A tryptophan on a strand is the most distinctive residue of this site on a Rieske (2Fe-2S) protein from Actinomycetota. Around it lie charged side chains and loops containing histidine, cysteine and proline. The binder was a helical minibinder of 87 residues. All structures and outcomes described here were computed, and none was measured.

Target sequence: MGRLMPVESESTGGEGTGLTSVDLGPADLADGELREATAAGLSLVVARTGDNYVAFETWCTHDECPLSDGWLEGEAIRCACHGALFSLVDGSALEGPAIDPIAVVTASVTTDRRVVADLSTLRS

Starting binder: NEEEEIEEIEKIMKKEMPKFAPHVKKLLKKPRGAEMFINFIANLALSEGEHREESKRLIEMLRKSKNKRVREIAELIVKKYEELKAQ

Predicted structure:
Amino acid sequence: MGRLMPVESESTGGEGTGLTSVDLGPADLADGELREATAAGLSLVVARTGDNYVAFETWCTHDECPLSDGWLEGEAIRCACHGALFSLVDGSALEGPAIDPIAVVTASVTTDRRVVADLSTLRS
Amino acid sequence: NEEEEIEEIEKIMKKEMPKFAPHVKKLLKKPRGAEMFINFIANLALSEGEHREESKRLIEMLRKSKNKRVREIAELIVKKYEELKAQ
Repeated sequence: MGRLMPVESESTGGEGTGLTSVDLGPADLADGELREATAAGLSLVVARTGDNYVAFETWCTHDECPLSDGWLEGEAIRCACHGALFSLVDGSALEGPAIDPIAVVTASVTTDRRVVADLSTLRS
Repeated sequence: NEEEEIEEIEKIMKKEMPKFAPHVKKLLKKPRGAEMFINFIANLALSEGEHREESKRLIEMLRKSKNKRVREIAELIVKKYEELKAQ
């Protein structure tokens, strides 16, 4: 018998991706809705734009304002505190006062209707 | 009455800044919504973008409201604008 010591020391299912994938909850948002989520020690906002899901870090780069209090304008997020606008495509600041980008992560929906984000795609 | 002031602000917002009116109504209903609204408008009035002039017009329309609380909010926006401008 050739299998001497098949040790299950590292049988994590995520190894095949080579990525830091996280579950951000059910894919049950209405178009234009936002939801707070926490994953891998990060505070995130999950948003639905049309049929797509996107995730980004909670905090506006201009101030300590939660973007979860803001709203979507097309594929952009408007901060409610000071009116900054950020692209959800690449995180860039589109309208001040903020000038630094926010971190945006790639998200997708599984067949089980879960929002999954690949944190290795985090862009800041 | 809080609902009456929110409706008055929304009415003026629909005329002067229609893109933001529904979002501002939701914002004003939050526990600290008036403070957030004050900061939001003051910063837009200082901005270099297309919202600067419409937010300044909004402030002037709020200052002329028959609702005393709306006029008080307008003066707080002016005060915040001047504070930010001086920085």

At the start, the binder's second helix rested F20 and H23 against that tryptophan, the target's W71, while its third helix faced the loop around the target's H82. Below, mutated positions are always the binder's, and the residues they touch are the target's.

The first variant changed N to L at position 39 and H to Y at position 51. N39 had only grazed C81, and H51 had hydrogen-bonded to E95. The pair was predicted to bind more weakly than the starting design. L39 packed against C81, but Y51 merely brushed R78, so the added packing may not have repaid the lost hydrogen bond.

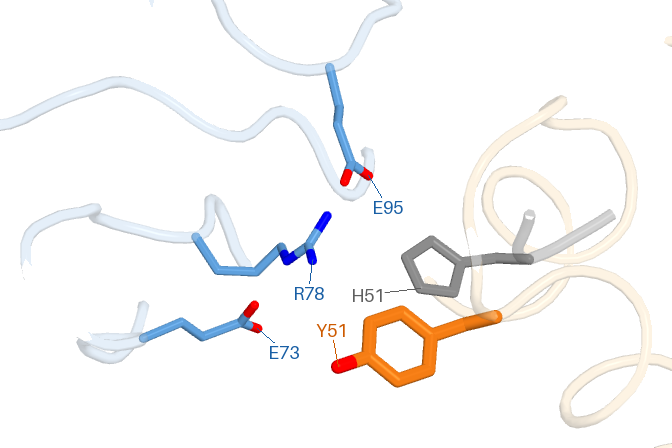
H to Y at position 51 near the target's E73, R78 and E95, with the old side chain gray, the new one orange and target residues blue. Dashes in these pictures mark polar contacts in a single prediction; a bond that most other predictions lack is treated as absent in the text.

Next came K to G at position 19 and F to Y at position 40. K19 had formed a salt bridge with E73 while lying near the like-charged R78, and F40 had packed on W71, R78, A80 and G83. Predicted affinity fell sharply, and the binder could not be placed reliably. Glycine can loosen a helix and a buried hydroxyl is costly, so either could have been responsible.

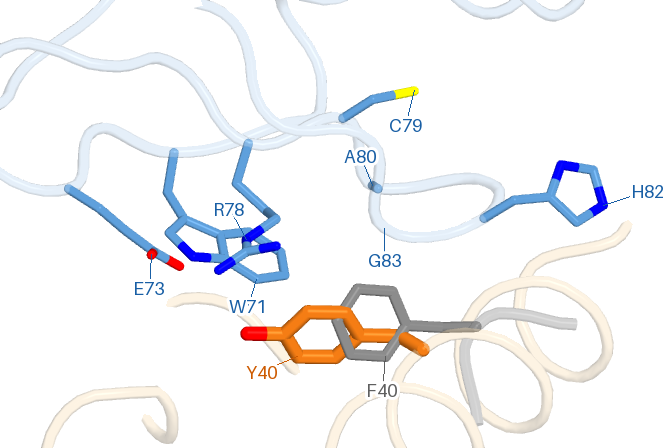
F to Y at position 40, with the target's W71, R78, A80 and G83.

The same two residues were then changed differently, K to M at position 19 and F to S at position 40. Expected affinity was essentially unchanged, and the starting design was kept. M19 packed on E73, and S40 hydrogen-bonded to the backbone of A80 and G83. Together with new packing by F20, M36 and N39, these contacts may have offset the missing ring.

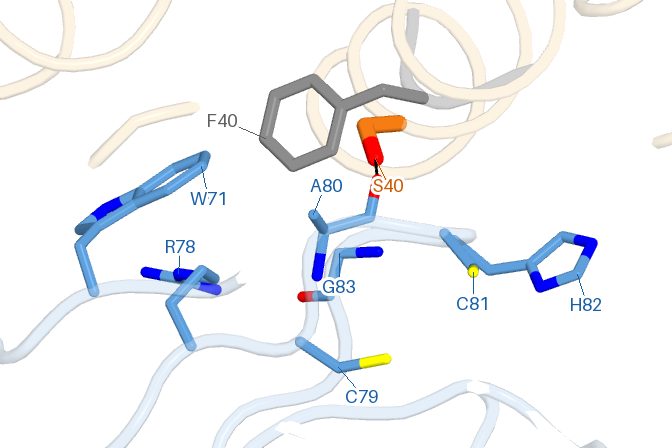
F to S at position 40, with the target's W71, A80 and G83.

Another variant combined K to R at position 29, which had no steady contact, with M to W at position 36, which had touched D69. It was predicted to stabilize the complex and became the best design so far. W36 spread across P66, D69 and C81, and the binder's N39 now packed on H82. Since R29 made no lasting contact, the broad indole ring was the likelier cause.

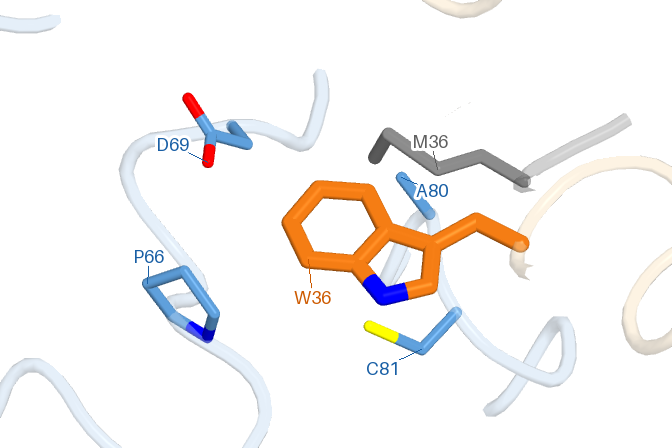
M to W at position 36, with the target's P66, D69, A80 and C81.

Onto this design went K to E at position 14, L to K at position 44 and A to G at position 74, none of which had held a steady contact. The variant was expected to enhance affinity greatly, and all three mutations were carried forward. Only K44 engaged the target, forming a salt bridge with E95, packing on G83 and hydrogen-bonding to its backbone. Those contacts plausibly outweighed repulsion from nearby R78, though the other mutations may have contributed. The binder's F40 also gained H82, and its N43 gained P97.

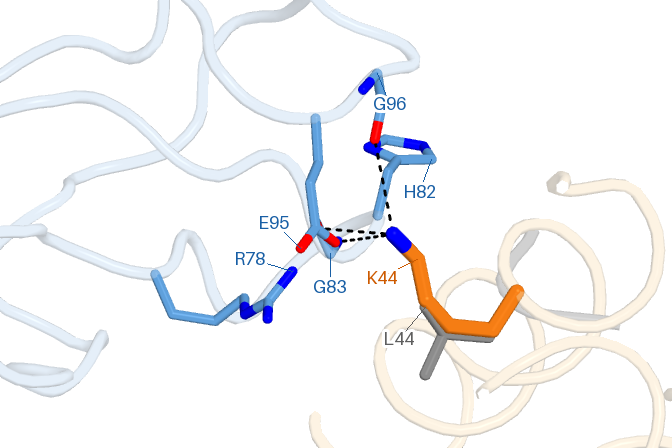
L to K at position 44, with the target's R78, G83 and E95.

The following variant made K to L at position 44, removing the partner of E95 and G83, and H to N at position 51, which by now only skimmed R78 and E95. It was inferior by the score to the best design so far. N51 hydrogen-bonded to E95, but L44 held no contact and the binder's K19 lost its salt bridge. A neutral hydrogen bond was apparently a poor substitute for the lysine.

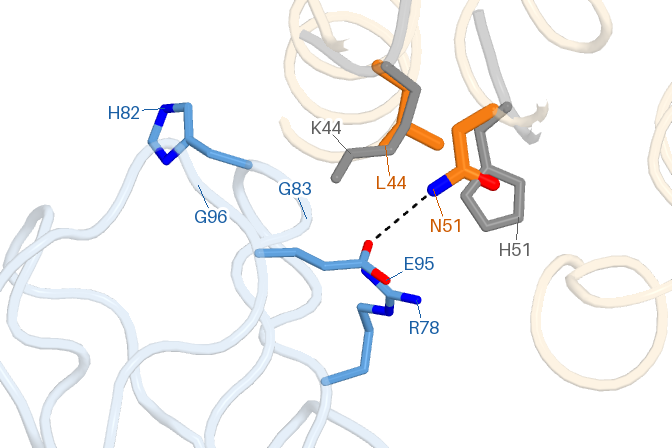
K to L at position 44 and H to N at position 51, with the target's R78, G83 and E95.

K to E at position 15 and E to Q at position 54, both without steady contacts, were tried with W to M at position 36, where the ring had covered P66, D69, A80 and C81. The combination was predicted to destabilize the complex. M36 retained only A80 and C81, and the other two still held no contact, suggesting that methionine was too slender for this patch.

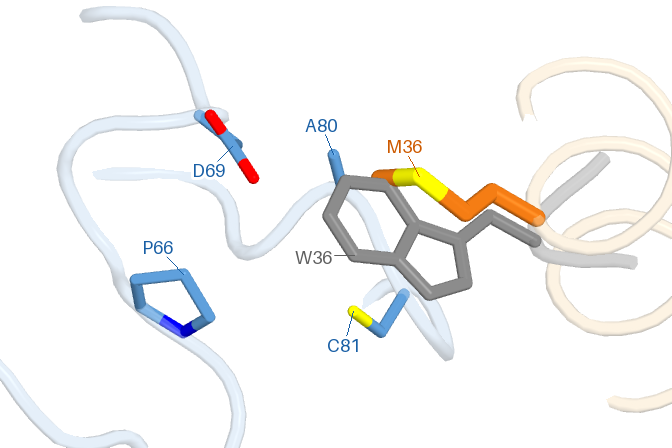
W to M at position 36, with the target's P66, D69, A80 and C81.

Then came K to F at position 19, which had sat between the opposing charges of E73 and R78, and N to Y at position 43, which had touched H82 and P97. This variant was predicted to bind more tightly and became the best design so far. F19 packed on E73, Y43 kept both of the asparagine's partners, and the binder's H23 gained a hydrogen bond to W71, although its F40 lost H82. Aromatic rings pack well against histidine and proline, and removing the lysine probably eased repulsion from R78; the two effects could not be separated.

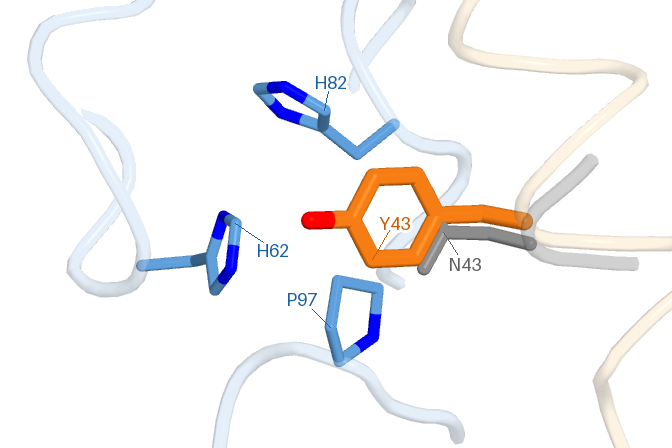
N to Y at position 43, with the target's H62, H82 and P97.

Two hydroxyls were added through F to Y at position 19, beside E73, and F to Y at position 40, against W71, R78, A80 and G83. A large drop in affinity was predicted. Y19 let go of E73, and the binder's F20 lost R78. Y40, however, kept its partners and added H82 and a backbone hydrogen bond with C81, so the contacts did not readily explain so large a drop.

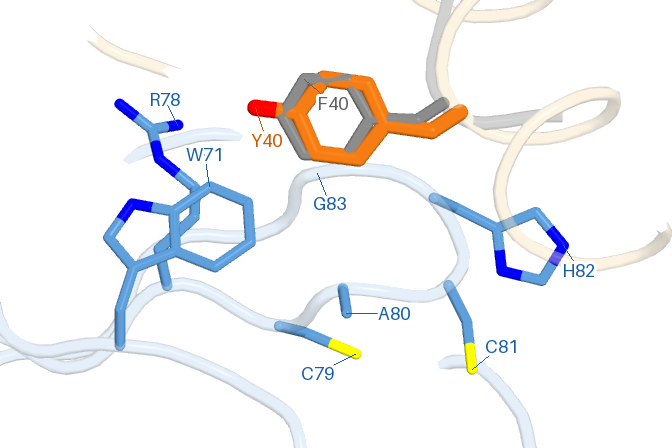
F to Y at position 40, with the target's W71, R78, C81 and H82.

The next variant carried F to Y at position 20, W to M at position 36 and H to N at position 51. F20 had packed on W71 and R78, W36 had spanned its patch from P66 to C81, and H51 no longer touched the target steadily. By the score it was far inferior. Y20 kept W71 and hydrogen-bonded to R78, but M36 held only C81, and the binder's H23 and K44 lost their hydrogen bonds. The damage seemed to spread beyond the mutated positions.

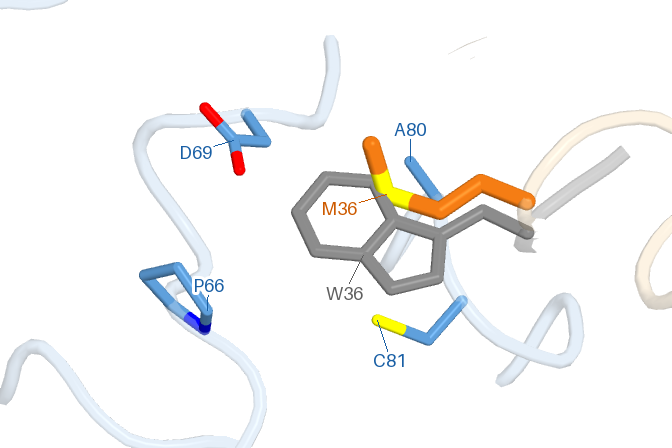
W to M at position 36, with the target's P66, D69, A80 and C81.

Two lysines were replaced together, K to E at position 30 and K to I at position 44; they had formed salt bridges with D69 and E95, respectively. This was expected to reduce affinity severely. E30 left D69, as like charges would, and I44 only grazed R78 and G83. The binder's W36 also slipped off P66 and D69. Both acidic residues had lost their positive partners, which probably accounted for much of the decline.

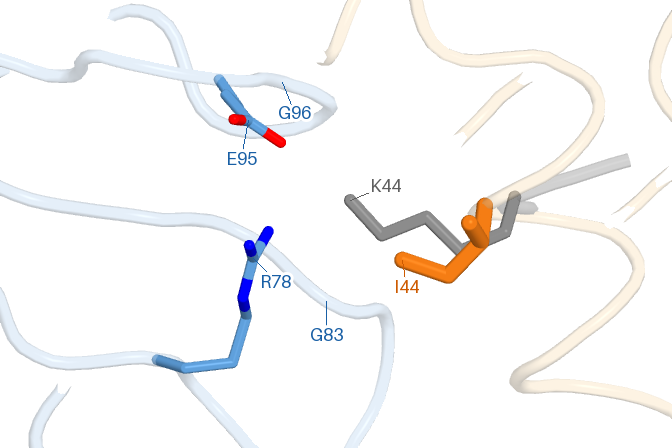
K to I at position 44, with the target's R78, G83 and E95.

F to W at position 20 and F to Y at position 40 enlarged two rings that had both rested on W71 and R78. The variant was predicted to bind much more weakly, with no trustworthy placement on the target. Crowding around their shared partners was one possible reason.

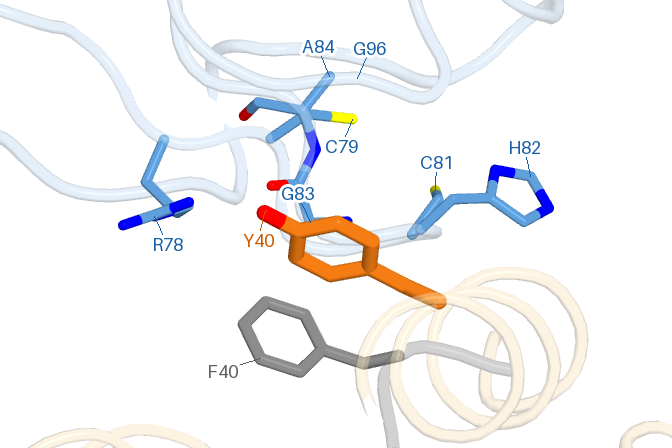
F to Y at position 40, with the variant laid onto the earlier design's pose beside the target's R78, C81, H82 and G83.

A further variant made F to R at position 19, F to L at position 20 and K to R at position 44. The old residues had touched, in turn, E73, the W71 and R78 pair, and G83 and E95. Expected affinity declined. R19 found no steady partner, L20 kept only W71, and R44 lay near R78 without bonding to G83 or E95, although the binder's H51 did reach E95. Positive charge alone did not seem enough at position 44.

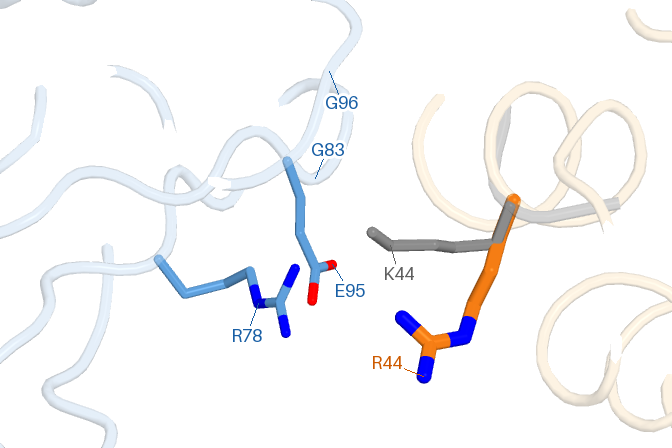
K to R at position 44, with the target's R78, G83 and E95.

K to R at position 30 and K to T at position 44 again altered the partners of D69 and E95. Strong destabilization of the complex was predicted. R30 preserved the salt bridge with D69, whereas T44 made no steady contact, probably being too short. Contacts made by the binder's F20, H23 and W36 were lost as well.

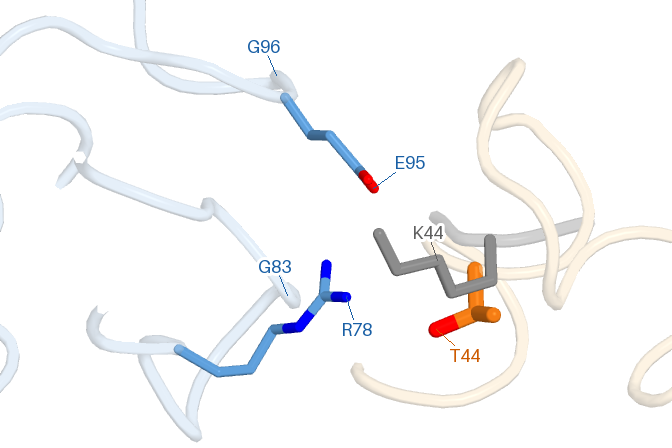
K to T at position 44, with the target's R78, G83 and E95.

H to Y at position 23, Y to N at position 43 and K to R at position 44 came next. H23 had packed on and hydrogen-bonded to W71, Y43 had lain against H82 and P97, and K44 had held G83 and E95. The variant was far inferior by the score and yielded no dependable bound structure. With contacts altered on both helices, no single mutation could be blamed.

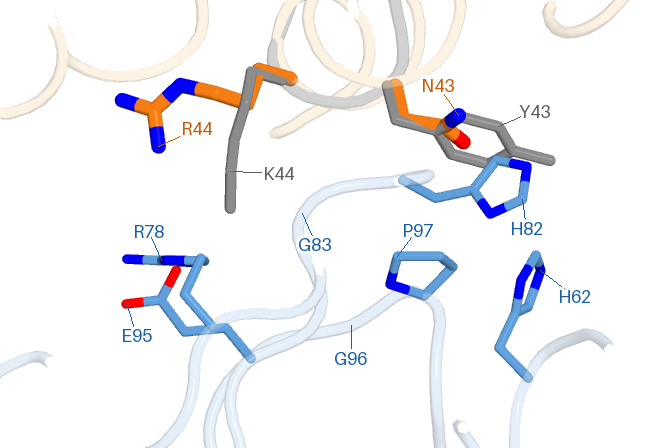
K to R at position 44 and Y to N at position 43, with the variant laid onto the earlier design's pose beside the target's H82, G83, E95 and P97.

In another pairing, F to I at position 20 replaced a ring lying on W71 and R78, and N to Y at position 39 replaced a small neighbor of H82. Binding was predicted to be much weaker, and the binder's position was uncertain. Isoleucine may have covered too little surface, or tyrosine may have crowded the H82 loop.

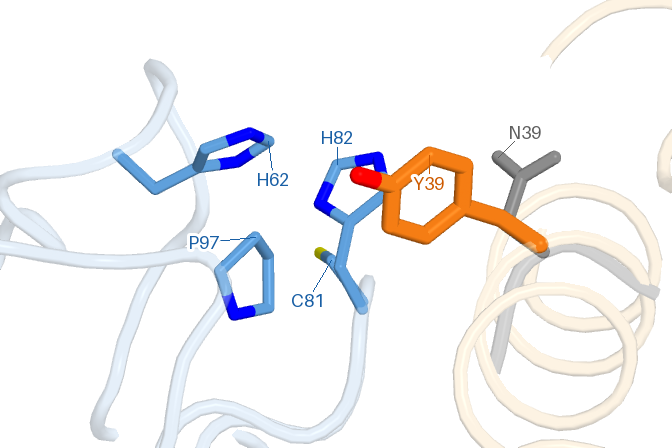
N to Y at position 39, with the variant laid onto the earlier design's pose beside the target's H62, C81, H82 and P97.

W to M at position 36, over P66, D69, A80 and C81, was also combined with G to A at position 74, which had no steady contact. These mutations were expected to reduce affinity greatly. M36 touched only C81 and A74 stayed off the target. Lost coverage again seemed the likely cause, though an indirect effect of the alanine could not be excluded.

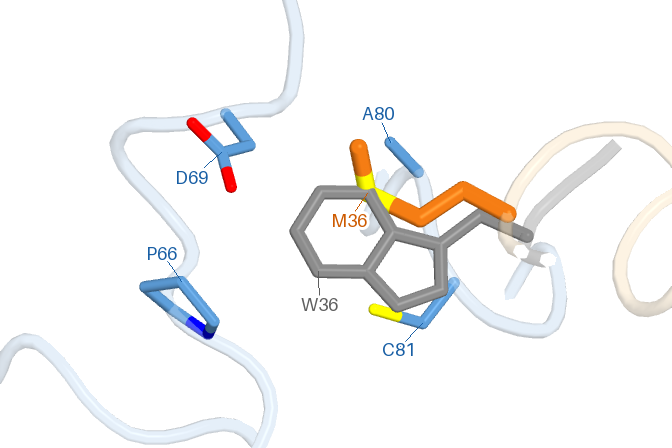
W to M at position 36, with the target's P66, D69, A80 and C81.

L to V at position 27, which had just brushed A80, accompanied F to Y at position 40, which had packed on W71, R78, A80 and G83. The pair was predicted to destabilize the complex strongly, and no reliable pose emerged. Every variant with Y40 had fared much worse, hinting that its hydroxyl fitted poorly, although it was never tested alone.

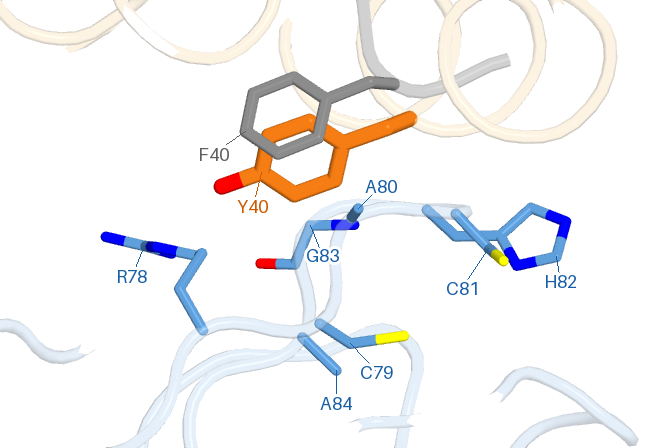
F to Y at position 40, with the variant laid onto the earlier design's pose beside the target's R78, A80, H82 and G83.

The best design overall was therefore the one that introduced F19 and Y43, and it also carried E14, R29, W36, K44 and G74. It was predicted to bind far more tightly than the starting design, with a confidently modelled interface.

Final binder: NEEEEIEEIEKIMEKEMPFFAPHVKKLLRKPRGAEWFINFIAYKALSEGEHREESKRLIEMLRKSKNKRVREIGELIVKKYEELKAQ

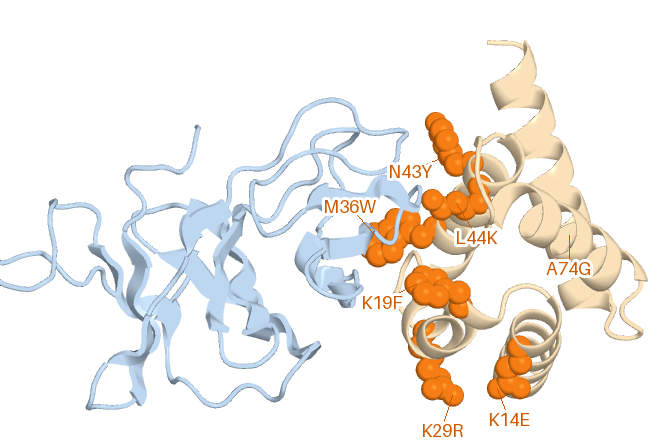
The whole final complex, with the target pale blue, the binder pale orange and the side chains that differ from the start shown as orange spheres.

For this target, the predictions favored a broad aromatic face on the binder's second and third helices. F20 and F40 covered the target's W71 and R78, with H23 hydrogen-bonding to W71 and F19 lying against E73. W36 spanned the target's P66, D69, A80 and C81, while Y43 lay on H82 and P97 and the small N39 also touched H82. Positive side chains completed the interface: K30 paired with the target's D69, and K44 reached both E95 and the backbone of G83.

The predictions argued against methionine at position 36, a negative charge at position 30, and any of the replacements tried for F20 or K44, even arginine for the lysine. They also disfavored tyrosine at position 40, although a variant with serine there held level. Because mutations always came in groups, the firmest of these lessons were those that recurred: keep W36 and K44, and avoid Y40.